Nanobody mutations against the bacterial abasic site processing protein

The target is the abasic site processing protein from bacteria: MCGRFTRSTSAETIASVFGVATSQLTPRFNIAPTQTVATILQSPSAPPQLQSLQWGLIPSWAKDPAIGSKLINARAETVNEKPSFRSPFRHRRCLILADGFYEWQQIEGSRKKQPYFMSLQDDRPFAFAGLYDRWQSPEGETLETCTIITTTANELLDPIHERMPVILAPEDYALWLDPDFGNTKDPAAWSKLQSLLDPYPAAQMKAYPVSTTVNSPKNDTPECKQPIGVRDSE

The starting binder is a nanobody, numbered sequentially along its chain: EVKLVESGGGLVQPGGSLRLSCAASGSLSALLDVGWYRQTPGKQRDLVADIIGEEYLYYGDSVKGRFTISRDNTKNTVYLQMNSLKPEDTAVYYCYGDENNWREYWGQGTQVTVSS

The two are predicted to dock like this:
């Protein structure tokens, strides 16, 4: 399950890479569920825009918003079927901005897990394929929330964890964001969107073990992504 | 780890009723979703009904008003009450569970046949 990631790249670099105005992004080294995350989404007849959304999708039909803490990931294999994700998949897609993520490797015969940090070979920022929804409380409060789509692990991650987040290729961002593309009853459009959700090529990624500093979401420091070979802080 | 076992399928005349049961070997309350899919030969499976979280009920359009899904956590069982059955309801019905979109669990299926 993808439950931790980084967005530590400067606001200027993010603006350049994604072509959006970014003025108030601070570096993050240990982004956890229920926190606000940087996204790009597109409304009909408008350009893509940076928006902050809460991580943990609250479906528009939910009576209790607490369900959102359980909807931090959506499986690519069923995303067009599940009631929580079907409508967002077809109509409300987003980019979730990141530059790396963590997964915990189960150590055979132990209760302890080894955290690993994964990023692109060149450390550039990238986007997870995301879905979002809007929920209104009975009192009229609107919450905009998102989830990360996951897929099967590539050969780099397979020894670490069985699932990985979907990382979109930059040439696919425009199609993924287009609010009108999946808004037809044509299954071919949905199949095209689905085809974007394959595991990212392992040869373009890297992974290394990190200390257990990242285990507490309160630790939002560069130490979280520091390779092991430095003194273990806890 | 959860195992799901369906029962209650069979042959019924149009307009009749059946009640499907799905017994879970692990804790049913550990699952975010529990529900029922169905599949006819040569077609993709179809989501029939789903209980999301503790209280939210979903029904596919073709079964809304005729089918009722429920769960009993004390008996670790999910039920599908199927009323006013039609020939197009003929399918293999699968019990389904999902652990926070992490791991899916599927039963082996039970055949429902609606024929005069």

All structures and binding effects here are computed, and only experiments could confirm them.

Trial 1. With the starting design as the baseline, what does Y58->D + N100->I do? The binder's Y58, in CDR2, lies against target P83 and R86 and hydrogen bonds to R86, while its N100, in CDR3, only grazes target M1 and K70. Prediction: The variant scores far below the baseline and has no reliable placement on the target. Aspartate could in principle pair with arginine, but it is much shorter than tyrosine and has no ring to cover a proline. That may matter, although either mutation could be responsible.

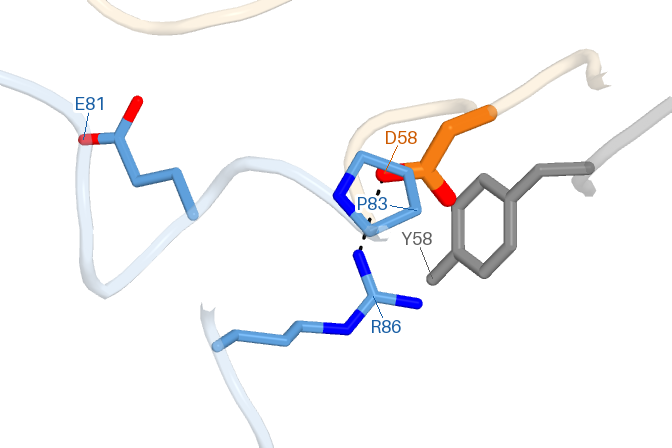
Y58->D near target E81, P83 and R86, with the old side chain in gray, the new one in orange and target residues in blue. Throughout, dashed lines are the polar contacts of just the one model drawn; only those that persist from model to model count as bonds in the text.

Trial 2. How does N100->G fare by itself, given that this binder asparagine makes only glancing contact with target M1 and K70? Prediction: Predicted binding is reduced, and the model does not settle on a bound arrangement. Such light contacts hardly explain the drop. Asparagine may help shape CDR3, a role that very flexible glycine would fill poorly.

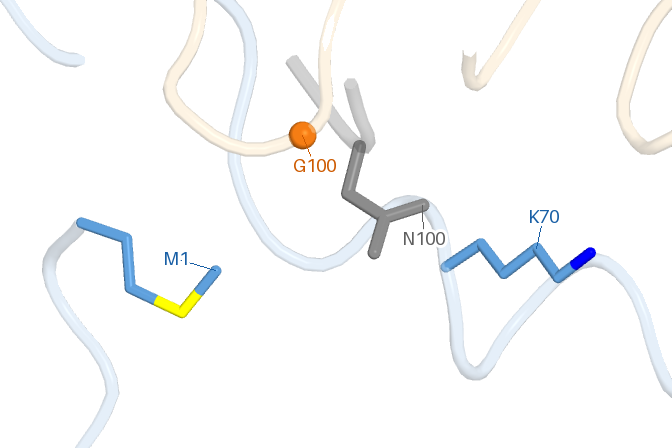
N100->G beside target M1 and K70.

Trial 3. What follows from D98->E + N100->K? The binder's D98, in CDR3, forms a salt bridge with K82 in a target loop, and N100 sits at the edge of target M1 and K70. Prediction: This pair scores far below the baseline, with no dependable pose from which to read contacts. Glutamate moves the negative charge farther from the backbone, and the new lysine may bring a positive charge near target K70. Either could disturb the fit.

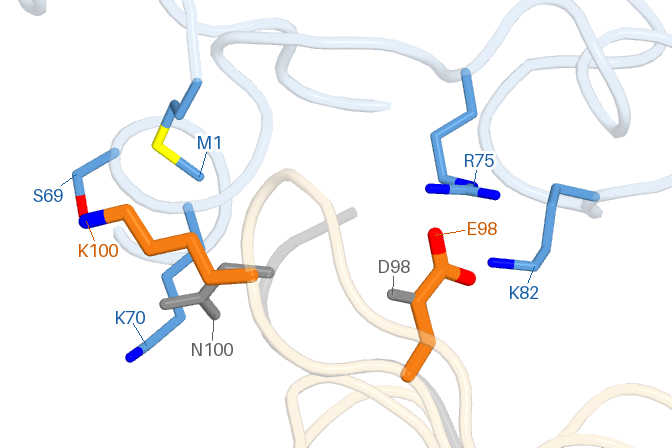
D98->E + N100->K laid onto the baseline's pose, with target M1, S69, K70, R75 and K82.

Trial 4. What happens with D98->E alone, which keeps the charge of the binder residue paired with target K82 but adds one methylene? Prediction: The design scores below the baseline, and its position on the target is uncertain. Charge alone is apparently not enough, so the salt bridge or the loop around it may depend on aspartate's shorter reach. The drop is smaller than in trial 3, suggesting that N100->K added a cost there.

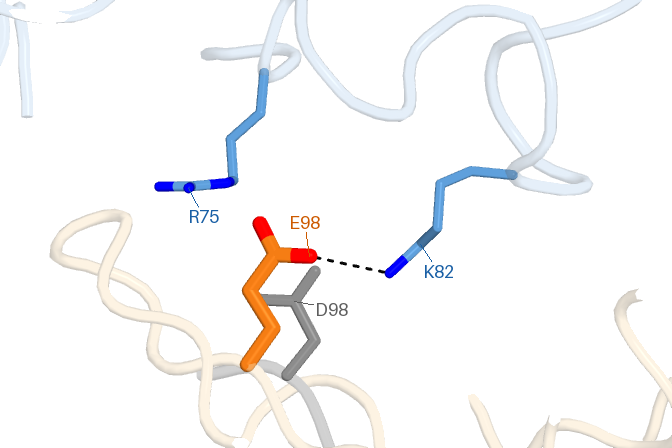
D98->E with target R75 and K82.

Trial 5. The binder's Y56, in CDR2, rests against W61 in a target loop. What is the effect of Y56->Q? Prediction: Predicted binding is greatly reduced, and no convincing complex emerges. Since this is a single mutation, the loss belongs to position 56. Tyrosine offers tryptophan a broad, rigid face, which a flexible, polar glutamine probably cannot reproduce.

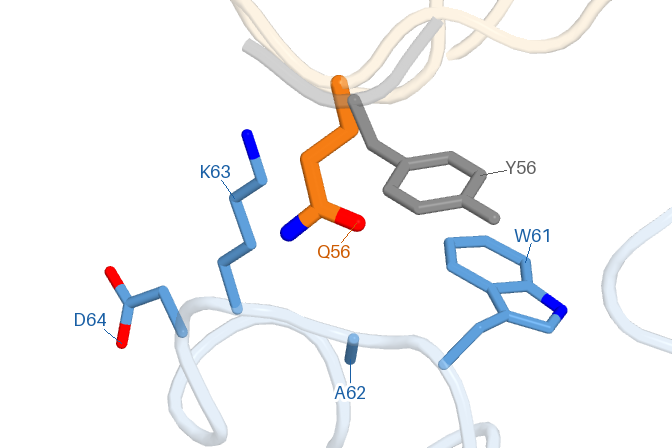
Y56->Q near target W61, A62, K63 and D64.

Trial 6. How does Y58->V + N100->F compare with the baseline? Binder Y58 supplies packing on target P83 and R86 plus a hydrogen bond to R86, and binder N100 brushes target M1 and K70. Prediction: It scores far below, without a trustworthy pose. Valine is hydrophobic but lacks tyrosine's reach and hydroxyl, while phenylalanine puts a bulky ring where a small polar group sat. As in trial 1, the two effects cannot be separated.

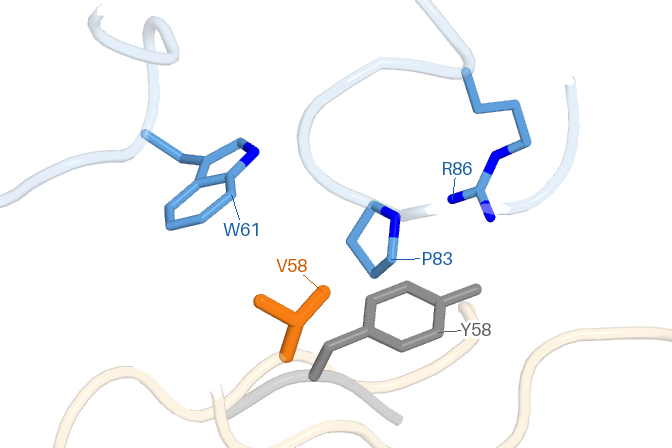
Y58->V with target W61, P83 and R86.

Trial 7. What comes of Y56->F + Y58->M, which replaces both the binder tyrosine on target W61 and the one on target P83 and R86? Prediction: There is a large reduction in predicted binding, and the binding geometry is unresolved. Phenylalanine keeps the ring at 56 and methionine keeps some bulk at 58, but both hydroxyls disappear. Losing the hydrogen bond to target R86 is a plausible cause, though a need for tyrosine itself at 56 is also possible.

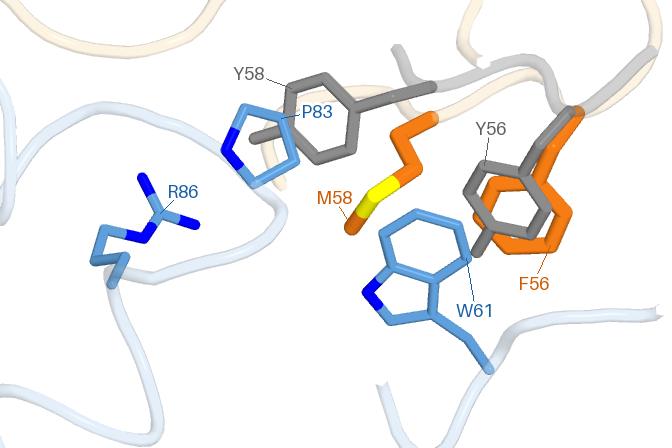
Y56->F + Y58->M with target W61, P83 and R86.

Trial 8. Binder Y56 contacts target W61, and binder R103, in CDR3, makes a salt bridge with target E162. Where does Y56->I + R103->Y leave the design? Prediction: It scores far below the baseline and cannot be placed with confidence. Branched isoleucine has no flat face for the tryptophan, and neutral tyrosine cannot form a salt bridge. Trial 5 shows that a change at 56 can be enough for such a drop, so little can be concluded about R103.

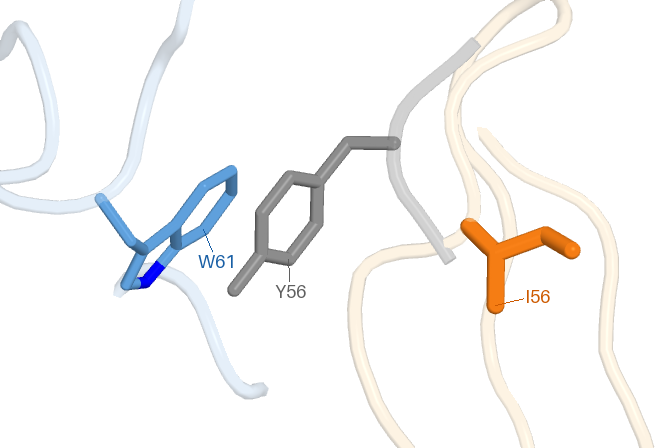
Y56->I laid onto the baseline's pose, beside target W61.

Trial 9. What does I52->L + Y56->R change? In the binder's CDR2, I52 touches both W61 and P83 of the target, and Y56 shares the contact with W61. Prediction: Predicted binding is sharply reduced, leaving no credible model of the contacts. Leucine has isoleucine's volume but branches farther from the backbone, which may suit this space less well. Arginine can stack on tryptophan, but it is charged and flexible, and the result again fits a preference for tyrosine at 56.

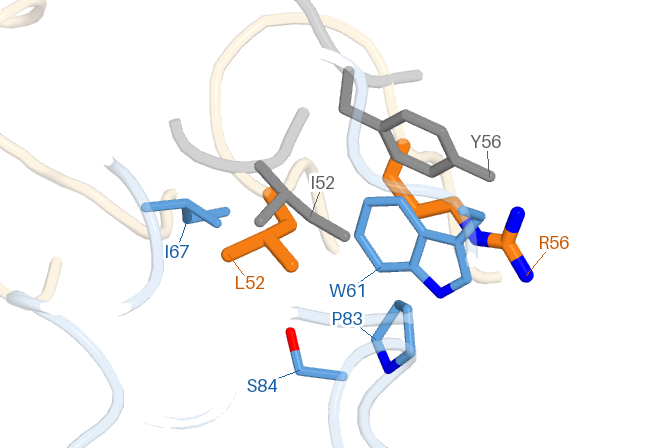
I52->L + Y56->R among target W61, I67, P83 and S84.

Trial 10. What is expected of W102->H + E104->K in CDR3? Binder W102 lies against target M1 and H161, and its backbone hydrogen bonds to R75 on a target strand. Binder E104 packs against the same arginine and forms a salt bridge with it. Prediction: The variant scores far below the baseline, with its pose in doubt. Reversing the charge at 104 would turn attraction to target R75 into repulsion. That is the likeliest explanation, although the histidine's share is unknown.

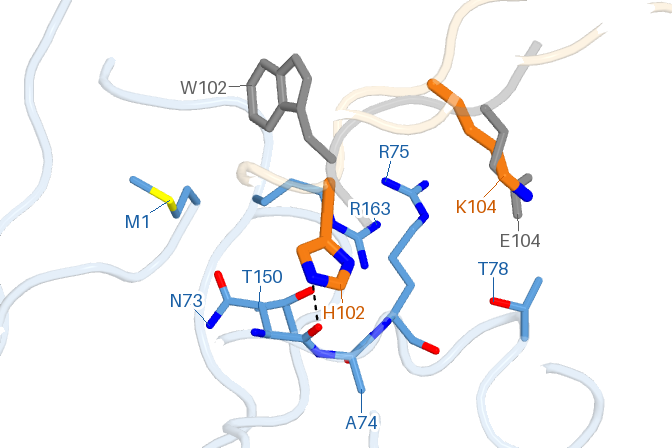
W102->H + E104->K with target M1, N73, A74, R75, T78, T150 and R163.

Trial 11. How does the design respond to D98->S, which puts a small neutral side chain in place of the binder's salt-bridge partner for target K82? Prediction: Predicted binding is reduced, and no firm pose is found. Serine can hydrogen bond but cannot balance lysine's charge. Together with trial 4, this suggests that position 98 needs both the charge and the length of aspartate.

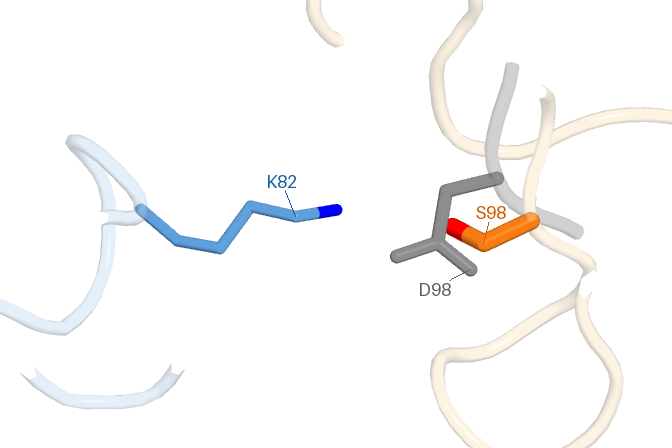
D98->S beside target K82.

Trial 12. What results from L32->V + W102->D? Binder L32, in CDR1, lies on K70 in a target helix and on the adjacent L71. Binder W102 contacts target M1 and H161, with a backbone hydrogen bond to target R75. Prediction: The pair scores above the baseline and replaces it, so both mutations carry forward. V32 keeps the contact with target K70 but loses L71. D102 gives up target H161, retains the packing on M1 and the backbone bond to R75, and adds a hydrogen bond to the backbone of M1. That new bond may outweigh the lost ring and the like charge of nearby target E162, but neither mutation is tested alone, so neither can take the credit.

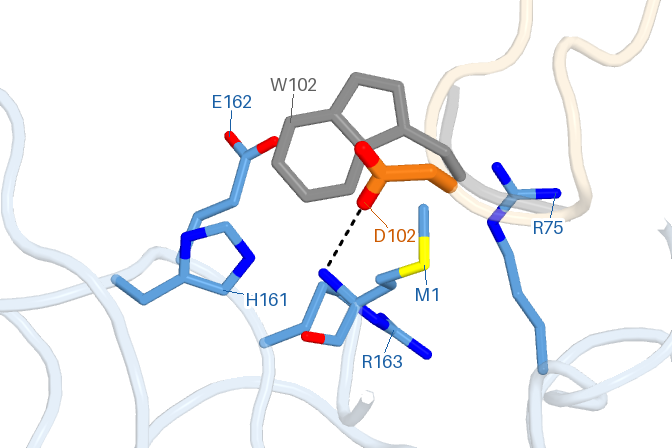
W102->D with target M1, R75, H161, E162 and R163.

Trial 13. On the baseline carrying V32 and D102, what does I52->V do? It removes one methyl group from the binder side chain touching target W61 and P83. Prediction: Predicted binding is improved, and this variant becomes the baseline. V52 keeps both contacts, while binder V32 now reaches target I67 and binder D50 packs against target P83. The smaller side chain, still branched next to the backbone, may let the surrounding surfaces settle closer together.

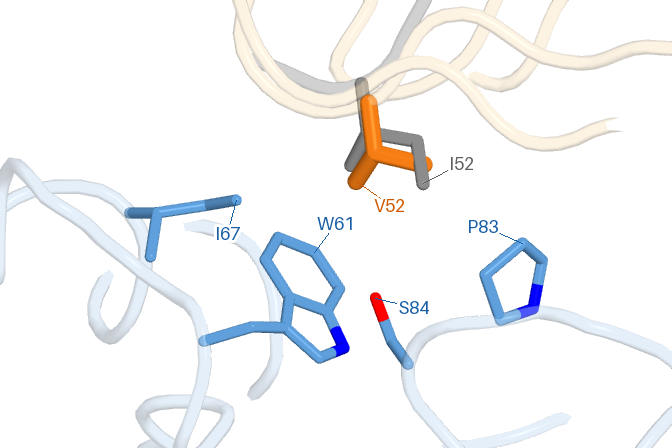
I52->V among target W61, I67, P83 and S84.

Trial 14. How does V52->M + N100->V fare? In the baseline, binder V52 sits against target W61 and P83, and binder N100 now packs on target M1. Prediction: The design scores far below the baseline and lacks a well-defined pose. Long methionine may crowd a space that suits valine, and valine at 100 removes a polar amide that may support the loop. Either mutation could account for the loss.

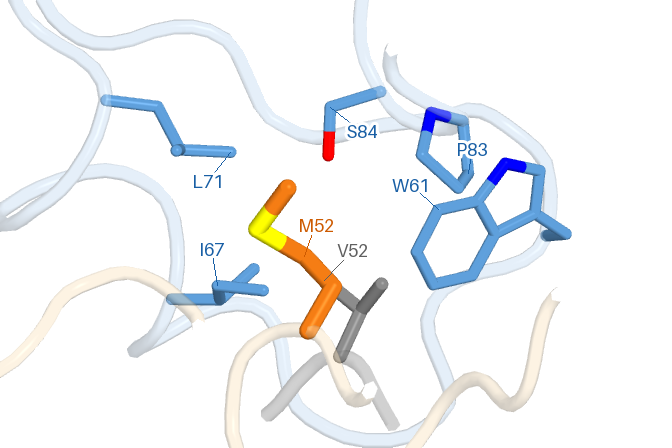
V52->M with target W61, I67, L71, P83 and S84.

Trial 15. What is the effect of D98->G, which removes the binder side chain that forms a salt bridge with target K82? Prediction: Predicted binding is reduced. G98 makes no consistent contact with the target, and the binder's framework residue Y37 loses its packing on target E81. The salt bridge may therefore help hold this whole stretch of target loop against the nanobody.

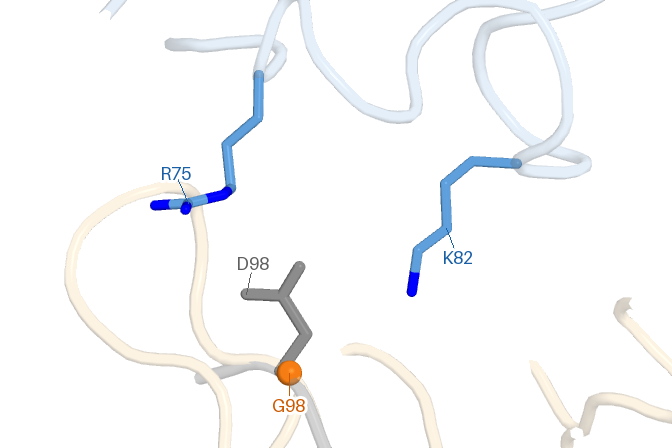
D98->G near target R75 and K82.

The best design is that of trial 13, carrying L32->V + I52->V + W102->D. It scores far above the starting design, and its predicted interface is of moderate confidence. Its sequence is: EVKLVESGGGLVQPGGSLRLSCAASGSLSALVDVGWYRQTPGKQRDLVADIVGEEYLYYGDSVKGRFTISRDNTKNTVYLQMNSLKPEDTAVYYCYGDENNDREYWGQGTQVTVSS

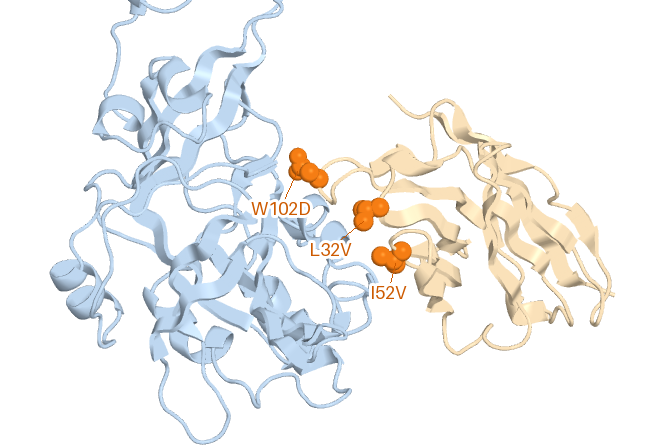
The final complex, with the target in pale blue, the binder in pale orange and the side chains that differ from the start as orange spheres.

The predictions favor a binder that grips the target loop around K82 and P83 while covering W61. Target K82 pairs with binder D33 and D98 and lies against Y96, and at 98 aspartate is preferred to glutamate, serine or glycine. Target P83 is surrounded by binder L47, D50, V52 and Y58, with compact valine favored at 52. Tyrosine is favored at binder 56, against target W61, and at 58, where it also hydrogen bonds to target R86, though 58 was only changed alongside other positions. Binder Y37 and N101, both left unmutated, contact target E81 and F85 respectively.

Elsewhere, the favored design places an acid, binder E104, against target R75. It also uses the jointly introduced V32 and D102, the first on target I67 and K70 and the second hydrogen bonded to the backbone of target M1. Asparagine remains the best choice seen at binder 100 despite its light contacts. The predictions argue against replacing either CDR2 tyrosine or altering D98 and, less directly, against longer side chains at 52 or a positive charge facing target R75.